User: The target is a bacterial S-adenosylmethionine decarboxylase proenzyme: MDALGAHLLLELKECDAELLNDLDCVREVLMRAANESGATVVGDTFYKFQPIGVTGIVAIAESHIGIHTWPEYSYAAADIFTCGESLRPYRAAEMIIQGLRCGEPSITEIKRGIVVPRTVAVGLR
The starting binder is a nanobody: QVQLQESGGGLVQAGGSLRLSCAASGNTSRIFLMGWYRQAPGKEREFVAAILLKDLTEYADSVKGRFTISRDNAKNTVYLQMNSLKPEDTAVYYCASGSGDYWGQGTQVTVSS

Backbone model:
């Protein structure tokens, strides 16, 4: 029962607040992160809030990369969800940490898509 | 600005073990992802293993269950424990920073049949 994918939940503390409030910068960081993971980008959407903050998502063929920034706390929450054996999600995480000048990163990894056969099939063995 | 130095390579019989070390020096405070790559003669360099932050690890399929990456952040050193070595593991092994900006000079691992 191998997992179908890996989900990284990034806590990005002590980032550069000006970068976190710059939509073009945040978008570029995530786009580069997707590319460095080996993912195929299929779309993206980003939004700049009033008075501050950015939210966005990069859709990849293998799932997604998302972010929401709170420049007022020098903090962002990001996630990297990948489904594919050749992908390098740790490179994506590194690119985001470095691109936002994050001083105190932490990451929780969750395996997703742990599936089991139905019980009817098990009874035949 | 960052220098990486591998050590621990050598000649070993199939089924044997080696432990590689990668010492990082210089401005290392912002190096969160470290990895091992290898290149056999006439082949392209390939990913072997990586460690992110303290203990998040990933491995190439060809080495899973046989190789273990670890790090000692106090020493700025990353290790690759290689067990159950096969002749196919023969290569120059390189340590690299996660962005690929810094590479060591490599250490030769030769596995005899």
């Amino acid at each position: 029962m191998d997992a179908l994918g890996a989900h990284l939940l990034l806590e990005l503390k002590e980032c550069d607040a000006e970068l976190l409030n710059d939509l073009d910068c945040v978008r570029e960081v995530l786009m580069r992160a997707a590319n460095e993971s080996g993912a195929t980008v299929v779309g993206d959407t980003f939004y700049k809030f009033q008075p501050i903050g950015v939210t966005g998502i990069v859709a990849i063929a293998e799932s997604h990369i998302g972010i929401h920034t709170w420049p007022e706390y020098s903090y962002a929450a990001a996630d990297i969800f990948t489904c594919g054996e050749s992908l390098r999600p740790y490179r994506a995480a590194e690119m985001i940490i470095q691109g936002l000048r994050c001083g105190e990163p932490s990451i929780t990894e969750i395996k997703r898509g742990i599936v089991v056969p139905r019980t009817v099939a098990v009874g035949l063995r | 600005q960052v220098q990486l130095q591998e050590s621990g390579g050598g000649l070993v019989q199939a089924g044997g073990s080696l432990r590689l070390s990668c010492a990082a020096s210089g401005n290392t405070s912002r190096i969160f992802l470290m990895g091992w790559y290898r290149q056999a003669p006439g082949k392209e360099r390939e990913f072997v293993a990586a460690i992110l932050l303290k203990d998040l690890t990933e491995y190439a399929d060809s080495v899973k269950g046989r190789f273990t990456i670890s790090r000692d952040n106090a020493k700025n050193t990353v290790y690759l424990q290689m067990n159950s070595l096969k002749p196919e593991d023969t290569a120059v092994y390189y340590c690299a920073s996660g962005s690929g900006d810094y590479w060591g000079q490599g250490t030769q691992v030769t596995v005899s049949s």
Where do they meet?

Model: Mainly along the target's helix from Pro89 to Gln98, the loop residue Arg88 before it, and the strand from Pro105 to Ile107. Every structure and outcome here comes from modelling the complex, not from measurement. Nanobody numbering is sequential, and the baseline is the best design so far.

User: Say we put Leu53 to Met, Leu56 to Lys and Glu58 to Thr into the binder. Gain, loss or no real change?

Model: A large predicted loss, with no reliable pose. In the baseline, these CDR2 leucines cover the target's Ile107, and Glu58 forms a salt bridge with its Arg88. The variant puts charge on a hydrophobic patch and removes that bridge, either of which could hurt.

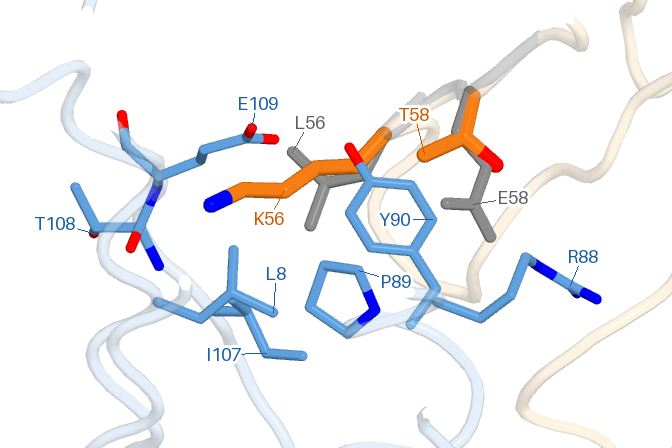
Glu58 to Thr and Leu56 to Lys near Arg88, Tyr90 and Ile107, overlaid on the baseline pose, with old side chains gray, new ones orange and target residues blue. Only one of the repeated predictions is pictured each time, with dashes for its possible hydrogen bonds; only those that persist from model to model count as bonds in the text.

User: Do Arg30 to Gln and Leu53 to Val leave affinity intact?

Model: No, predicted affinity drops sharply, and the placement is uncertain. Arg30 in CDR1 normally hydrogen-bonds to the target's Gln98 and Cys102 backbone, while Leu53 lies along its strand. Both replacements are shorter and may not reach.

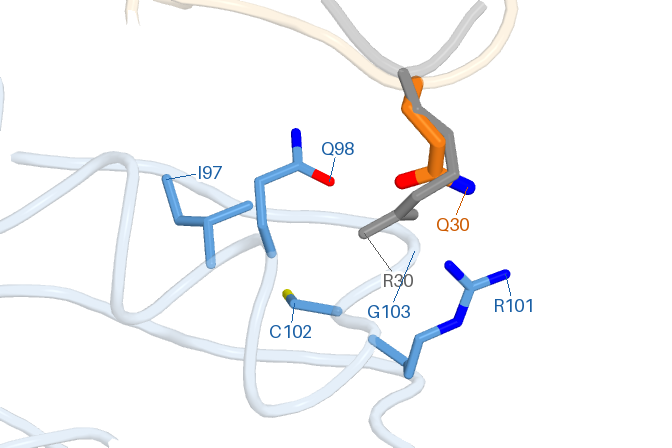
Arg30 to Gln near the target's Gln98, Arg101 and Cys102, on the baseline pose.

User: With Phe32 to Tyr, Leu52 to Ile and Ser99 to Val, would the binder lose grip?

Model: No, its grip is predicted to tighten. Ser99 in CDR3 only grazes the helix, whereas Val99 packs against the target's Arg91, Glu94 and Met95 and makes a backbone hydrogen bond to Arg91. Tyr32 gives up target Gln98 but gains a backbone bond to Glu94, and Ile52 keeps leucine's contacts, though the binder's Arg30 loses some. Fuller helix coverage is a plausible cause, but no mutation is isolated. All three enter the baseline.

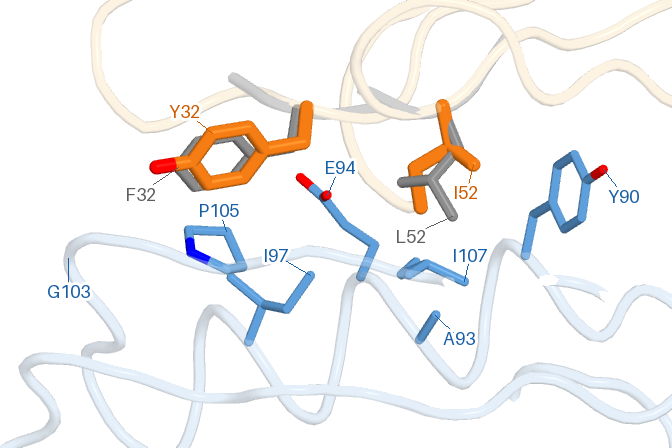
Phe32 to Tyr and Leu52 to Ile near the target's Tyr90, Glu94, Ile97 and Pro105.

User: Can you tell me whether Tyr32 to His with Leu33 to Met damages the interface?

Model: Yes, predicted binding suffers. Both CDR1 positions keep their packing partners but lose backbone hydrogen bonds to the target's Glu94. The binder's Thr57 also loses its bond to target Tyr90, suggesting a less snug fit.

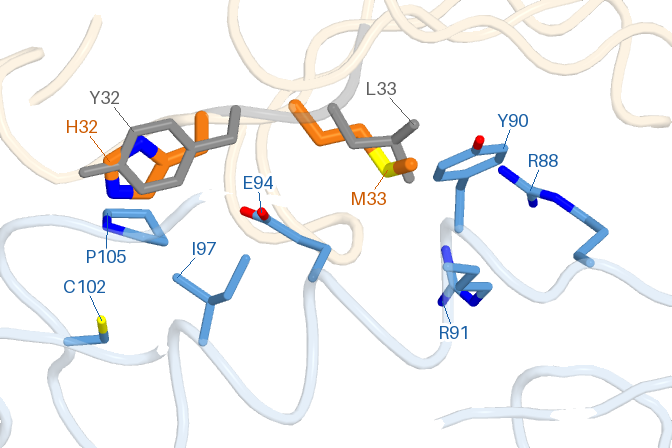
Leu33 to Met and Tyr32 to His near the target's Tyr90, Glu94 and Pro105.

User: Good or bad for binding: Ile52 to Val with Leu56 to Arg?

Model: Very bad in the prediction, which finds no convincing pose. Both original residues rest on the target's Tyr90 and Ile107. Valine offers less surface, and arginine probably suits that hydrophobic pair poorly.

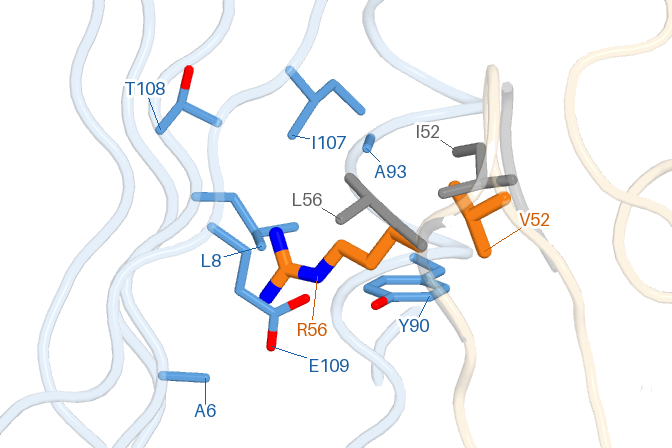
Ile52 to Val and Leu56 to Arg near the target's Tyr90 and Ile107, on the baseline pose.

User: Does the variant with Leu33 to Ala, Glu58 to Ile and Gly98 to Ser bind less well than the baseline?

Model: Yes, far less well as modelled, and its position is unresolved. Alanine lacks Leu33's reach across the target's Tyr90, Arg91 and Glu94, and isoleucine cannot pair with its Arg88. The binder's Gly98 makes little contact to begin with.

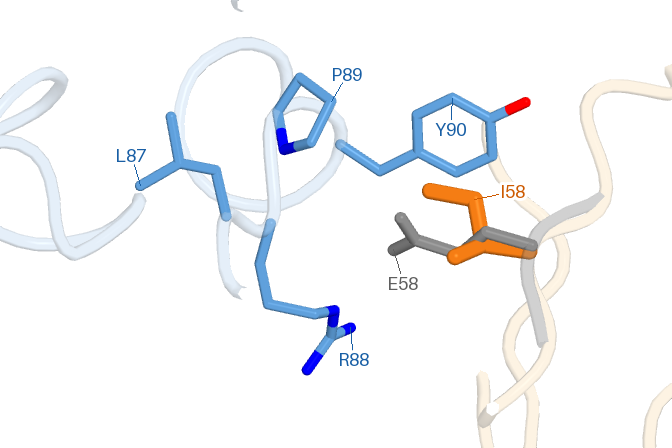
Glu58 to Ile near the target's Arg88 and Tyr90, on the baseline pose.

User: Suppose we introduce Leu33 to Ile, Leu56 to Tyr and Glu58 to Asp. Gain, loss or no change?

Model: A large computed loss, without a dependable pose. Isoleucine branches closer to the backbone, tyrosine is bulkier, and aspartate has less reach toward the target's Arg88. Shape may therefore matter around its Tyr90, which all three original residues touch.

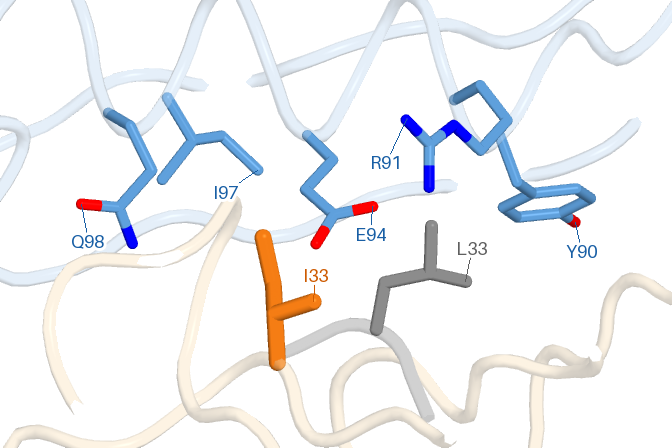
Leu33 to Ile near the target's Tyr90, Arg91 and Glu94.

User: Does affinity survive Leu56 to Ile with Glu58 to Val?

Model: No, predicted affinity falls steeply. Ile56 still touches the target's Tyr90 and Ile107, but Val58 cannot form the salt bridge, and the binder shifts. Its framework residues Tyr37 and Phe47 also let go of target Arg88, suggesting that the bridge anchors a wider network.

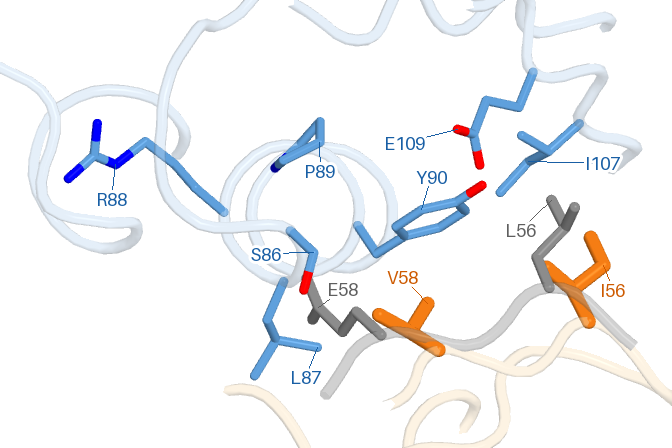
Glu58 to Val and Leu56 to Ile near the target's Ser86, Arg88, Tyr90 and Ile107.

User: Would Arg30 to Thr with Tyr32 to Pro loosen the grip?

Model: Yes, greatly, according to the prediction, and no clear pose emerges. Threonine probably cannot reach the target's Cys102 backbone. Proline removes the aromatic ring lying on its Ile97 and Pro105, and has no backbone NH to donate a hydrogen bond.

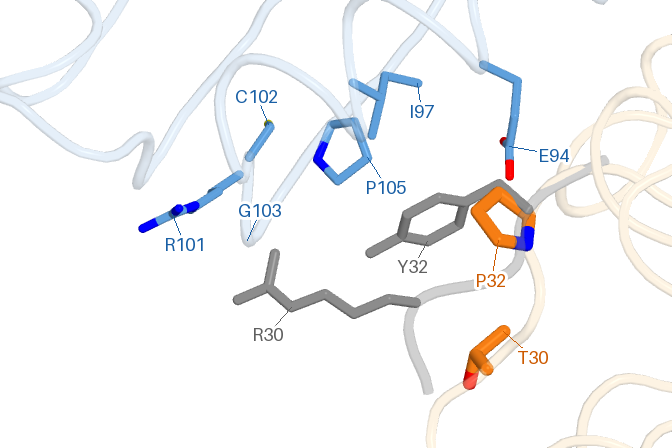
Tyr32 to Pro and Arg30 to Thr near the target's Glu94, Cys102 and Pro105, on the baseline pose.

User: Do Leu53 to Phe and Asp101 to Glu harm the interface?

Model: Yes, predicted binding suffers badly. Phe53 covers the target's strand and Glu101 adds a hydrogen bond to its Gln98, but the binder's Ile52, Thr57 and Val99 lose contacts with target Ile107, Tyr90 and Arg91, respectively. New contacts at the edges may come at the centre's expense.

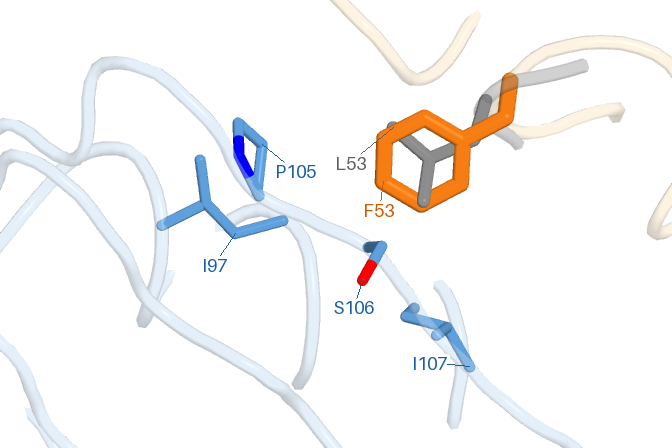
Leu53 to Phe near the target's Pro105, Ser106 and Ile107.

User: Ile52 to Leu with Leu56 to Ile: good or bad?

Model: Very bad as computed, with no trustworthy pose. The swap keeps hydrophobic residues over the target's Tyr90 and Ile107, so branching may matter. Leu52 fits in the starting design, which casts some suspicion on Ile56.

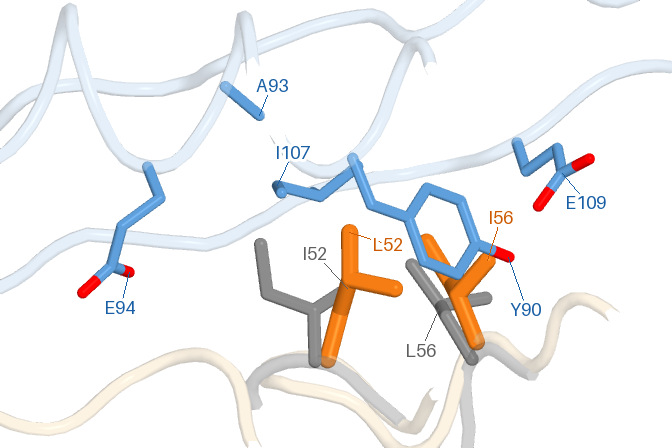
Ile52 to Leu and Leu56 to Ile near the target's Tyr90 and Ile107, on the baseline pose.

User: With Gly100 to Val and Asp101 to Thr, is binding weaker than the baseline's?

Model: Yes, it is predicted to be much weaker, with no settled placement. Gly100 only brushes the target's Arg91 and Asp101 has no steady partner, so contacts explain little. CDR3 may need glycine's flexibility.

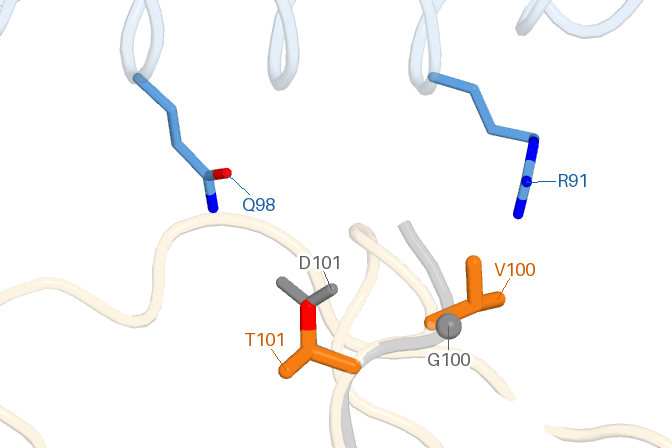
Gly100 to Val and Asp101 to Thr near the target's Arg91 and Gln98, on the baseline pose.

User: Say we make Glu58 to Met and Val99 to Met. Gain, loss or neither?

Model: A large predicted loss, and the pose is uncertain. Met58 has no charge to offer the target's Arg88, and the long, flexible Met99 may fit the helix less neatly than valine.

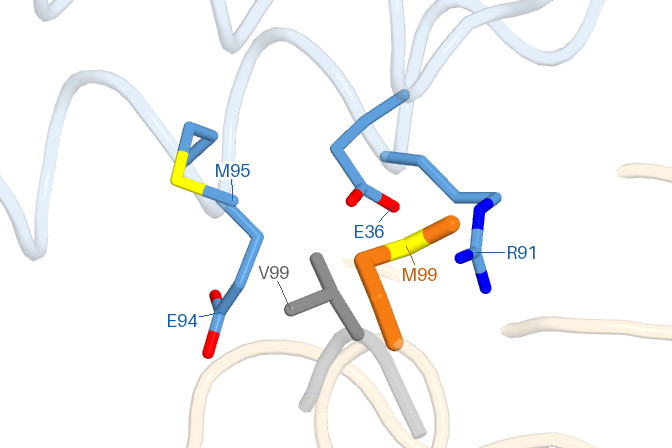
Val99 to Met near the target's Arg91, Glu94 and Met95, on the baseline pose.

User: Do Tyr32 to His and Lys54 to Glu preserve affinity?

Model: Predicted affinity actually increases, and both join the baseline. His32 keeps the backbone bond to the target's Glu94 and the packing on Pro105, but leaves Ile97. Position 54 in CDR2 has no steady contact before or after, so contacts do not explain the gain. His32's different showing here hints that Met33 causes the earlier loss, though Glu54 could be compensating.

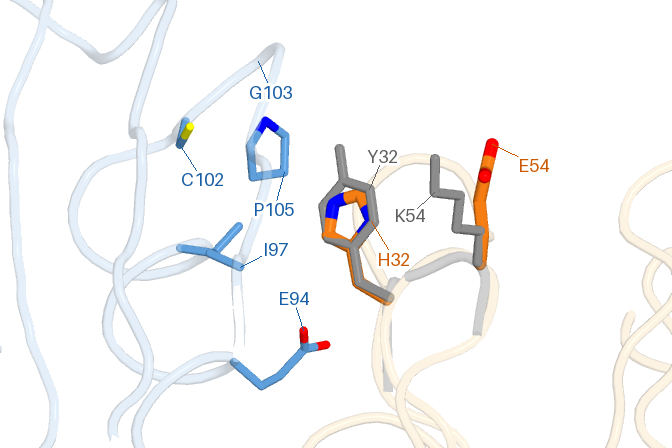
Tyr32 to His and Lys54 to Glu, with the target's Glu94, Ile97 and Pro105.

User: If we made Ile52 to Leu and Val99 to Ser, would the grip loosen?

Model: Yes, the modelled grip loosens greatly. Leu52 keeps the target's Tyr90 and Ile107 but loses Glu94, while Ser99 gives up all of valine's steady contacts with its Glu36, Arg91, Glu94 and Met95. That points toward position 99 without isolating it.

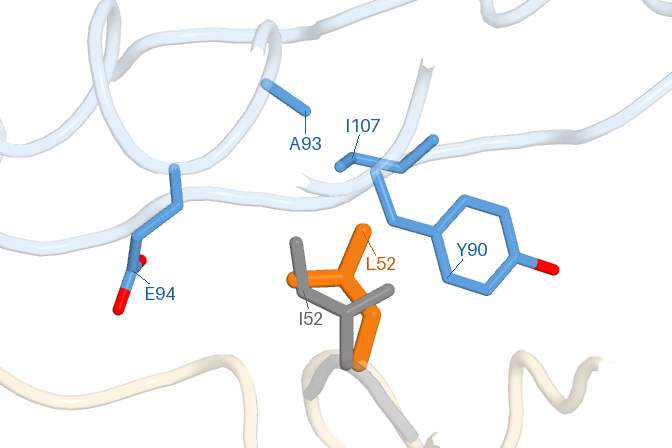
Ile52 to Leu near the target's Tyr90, Glu94 and Ile107.

User: Would Ile31 to Phe with Leu53 to Arg damage the interface?

Model: Yes, predicted binding suffers heavily, and no pose is reliable. Ile31 in CDR1 scarcely meets the target, so a ring there might crowd the loop. Arg53 puts charge where leucine covers the target's Pro105 and Ile107.

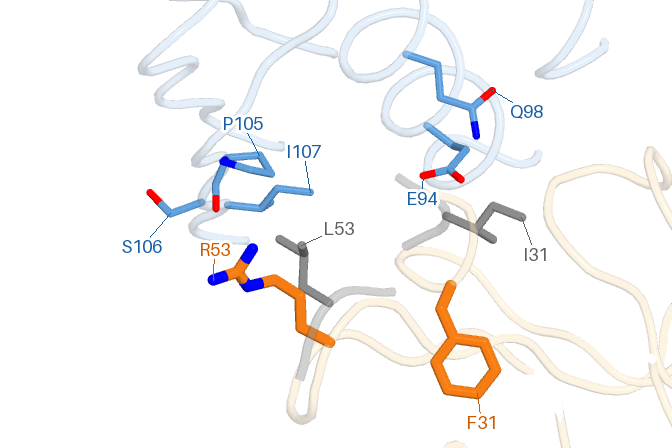
Leu53 to Arg and Ile31 to Phe near the target's Gln98, Pro105 and Ile107, on the baseline pose.

User: Good or bad: Ala50 to Ser, Glu58 to Trp and Gly100 to Trp?

Model: Very bad by prediction, with the placement unresolved. The small Ala50 and Gly100 only skim the target. Two tryptophans may crowd the site, and one removes the salt bridge to its Arg88.

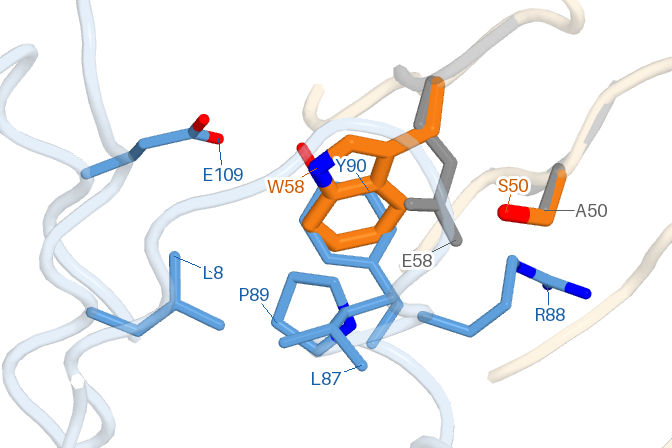
Glu58 to Trp and Ala50 to Ser near the target's Arg88 and Tyr90, on the baseline pose.

User: Does Leu53 to Ile, Leu56 to Glu and Val99 to Thr give a weaker binder than the baseline?

Model: Yes, a far weaker one as computed, with no credible pose. Ile53 changes the shape against the target's strand, Glu56 brings charge to its Tyr90 and Ile107, and Thr99 puts a hydroxyl where valine packs on the helix. Any could contribute.

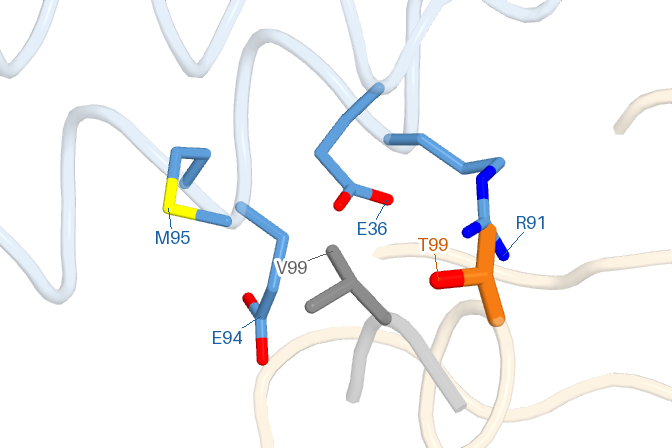
Val99 to Thr near the target's Glu36, Arg91 and Met95, on the baseline pose.

User: Say we engineer in Leu33 to Glu and Val99 to Glu. Gain, loss or no change?

Model: A large predicted loss. Glu33 forms salt bridges with the target's Arg88 and Arg91, and Glu99 with its Arg32. However, Glu33 leaves target Tyr90 and sits near the like-charged Glu94, while Glu99 keeps only Met95 of valine's partners. The bridges apparently cannot repay the lost packing.

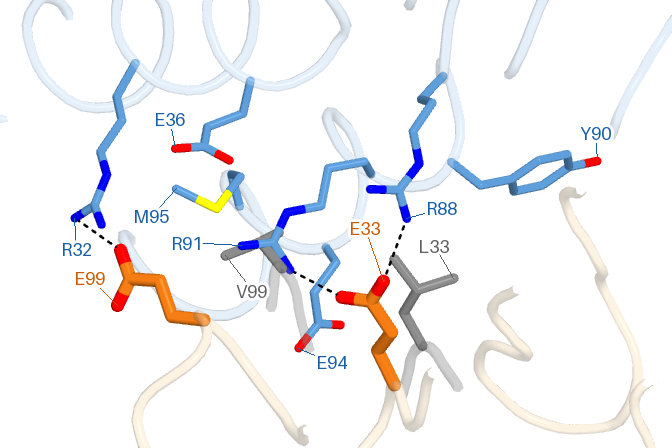
Leu33 to Glu and Val99 to Glu near the target's Arg32, Arg88, Arg91 and Glu94.

User: Which design is best overall?

Model: The one carrying Phe32 to His, Leu52 to Ile, Lys54 to Glu and Ser99 to Val, predicted to bind far better than the start, with a confidently modelled interface: QVQLQESGGGLVQAGGSLRLSCAASGNTSRIHLMGWYRQAPGKEREFVAAIILEDLTEYADSVKGRFTISRDNAKNTVYLQMNSLKPEDTAVYYCASGVGDYWGQGTQVTVSS

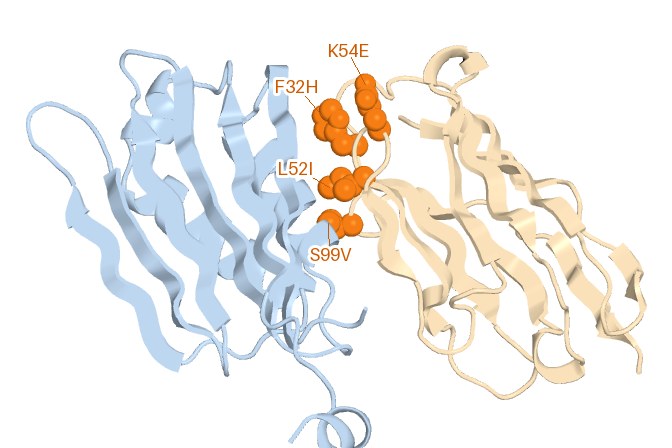
The final complex, with the target pale blue, the binder pale orange and side chains that differ from the start as orange spheres.

User: What does this target want from a binder?

Model: The predictions favor closely fitting aliphatic side chains: Leu33 and Val99 on the target's helix, Ile52 and Leu56 over its Tyr90 and Ile107, and Leu53 along its strand. They favor Glu58 holding target Arg88, supported by the binder's Tyr37 and Phe47. In CDR1, they favor Arg30 beside target Gln98 and a ring at 32 against target Pro105, with His32 doing best alongside Glu54.

Since mutations always come in groups, single-position lessons are inferences. The predictions argue against charge at the packing positions, replacing Glu58, enlarging Gly100, and assuming that leucine and isoleucine are interchangeable.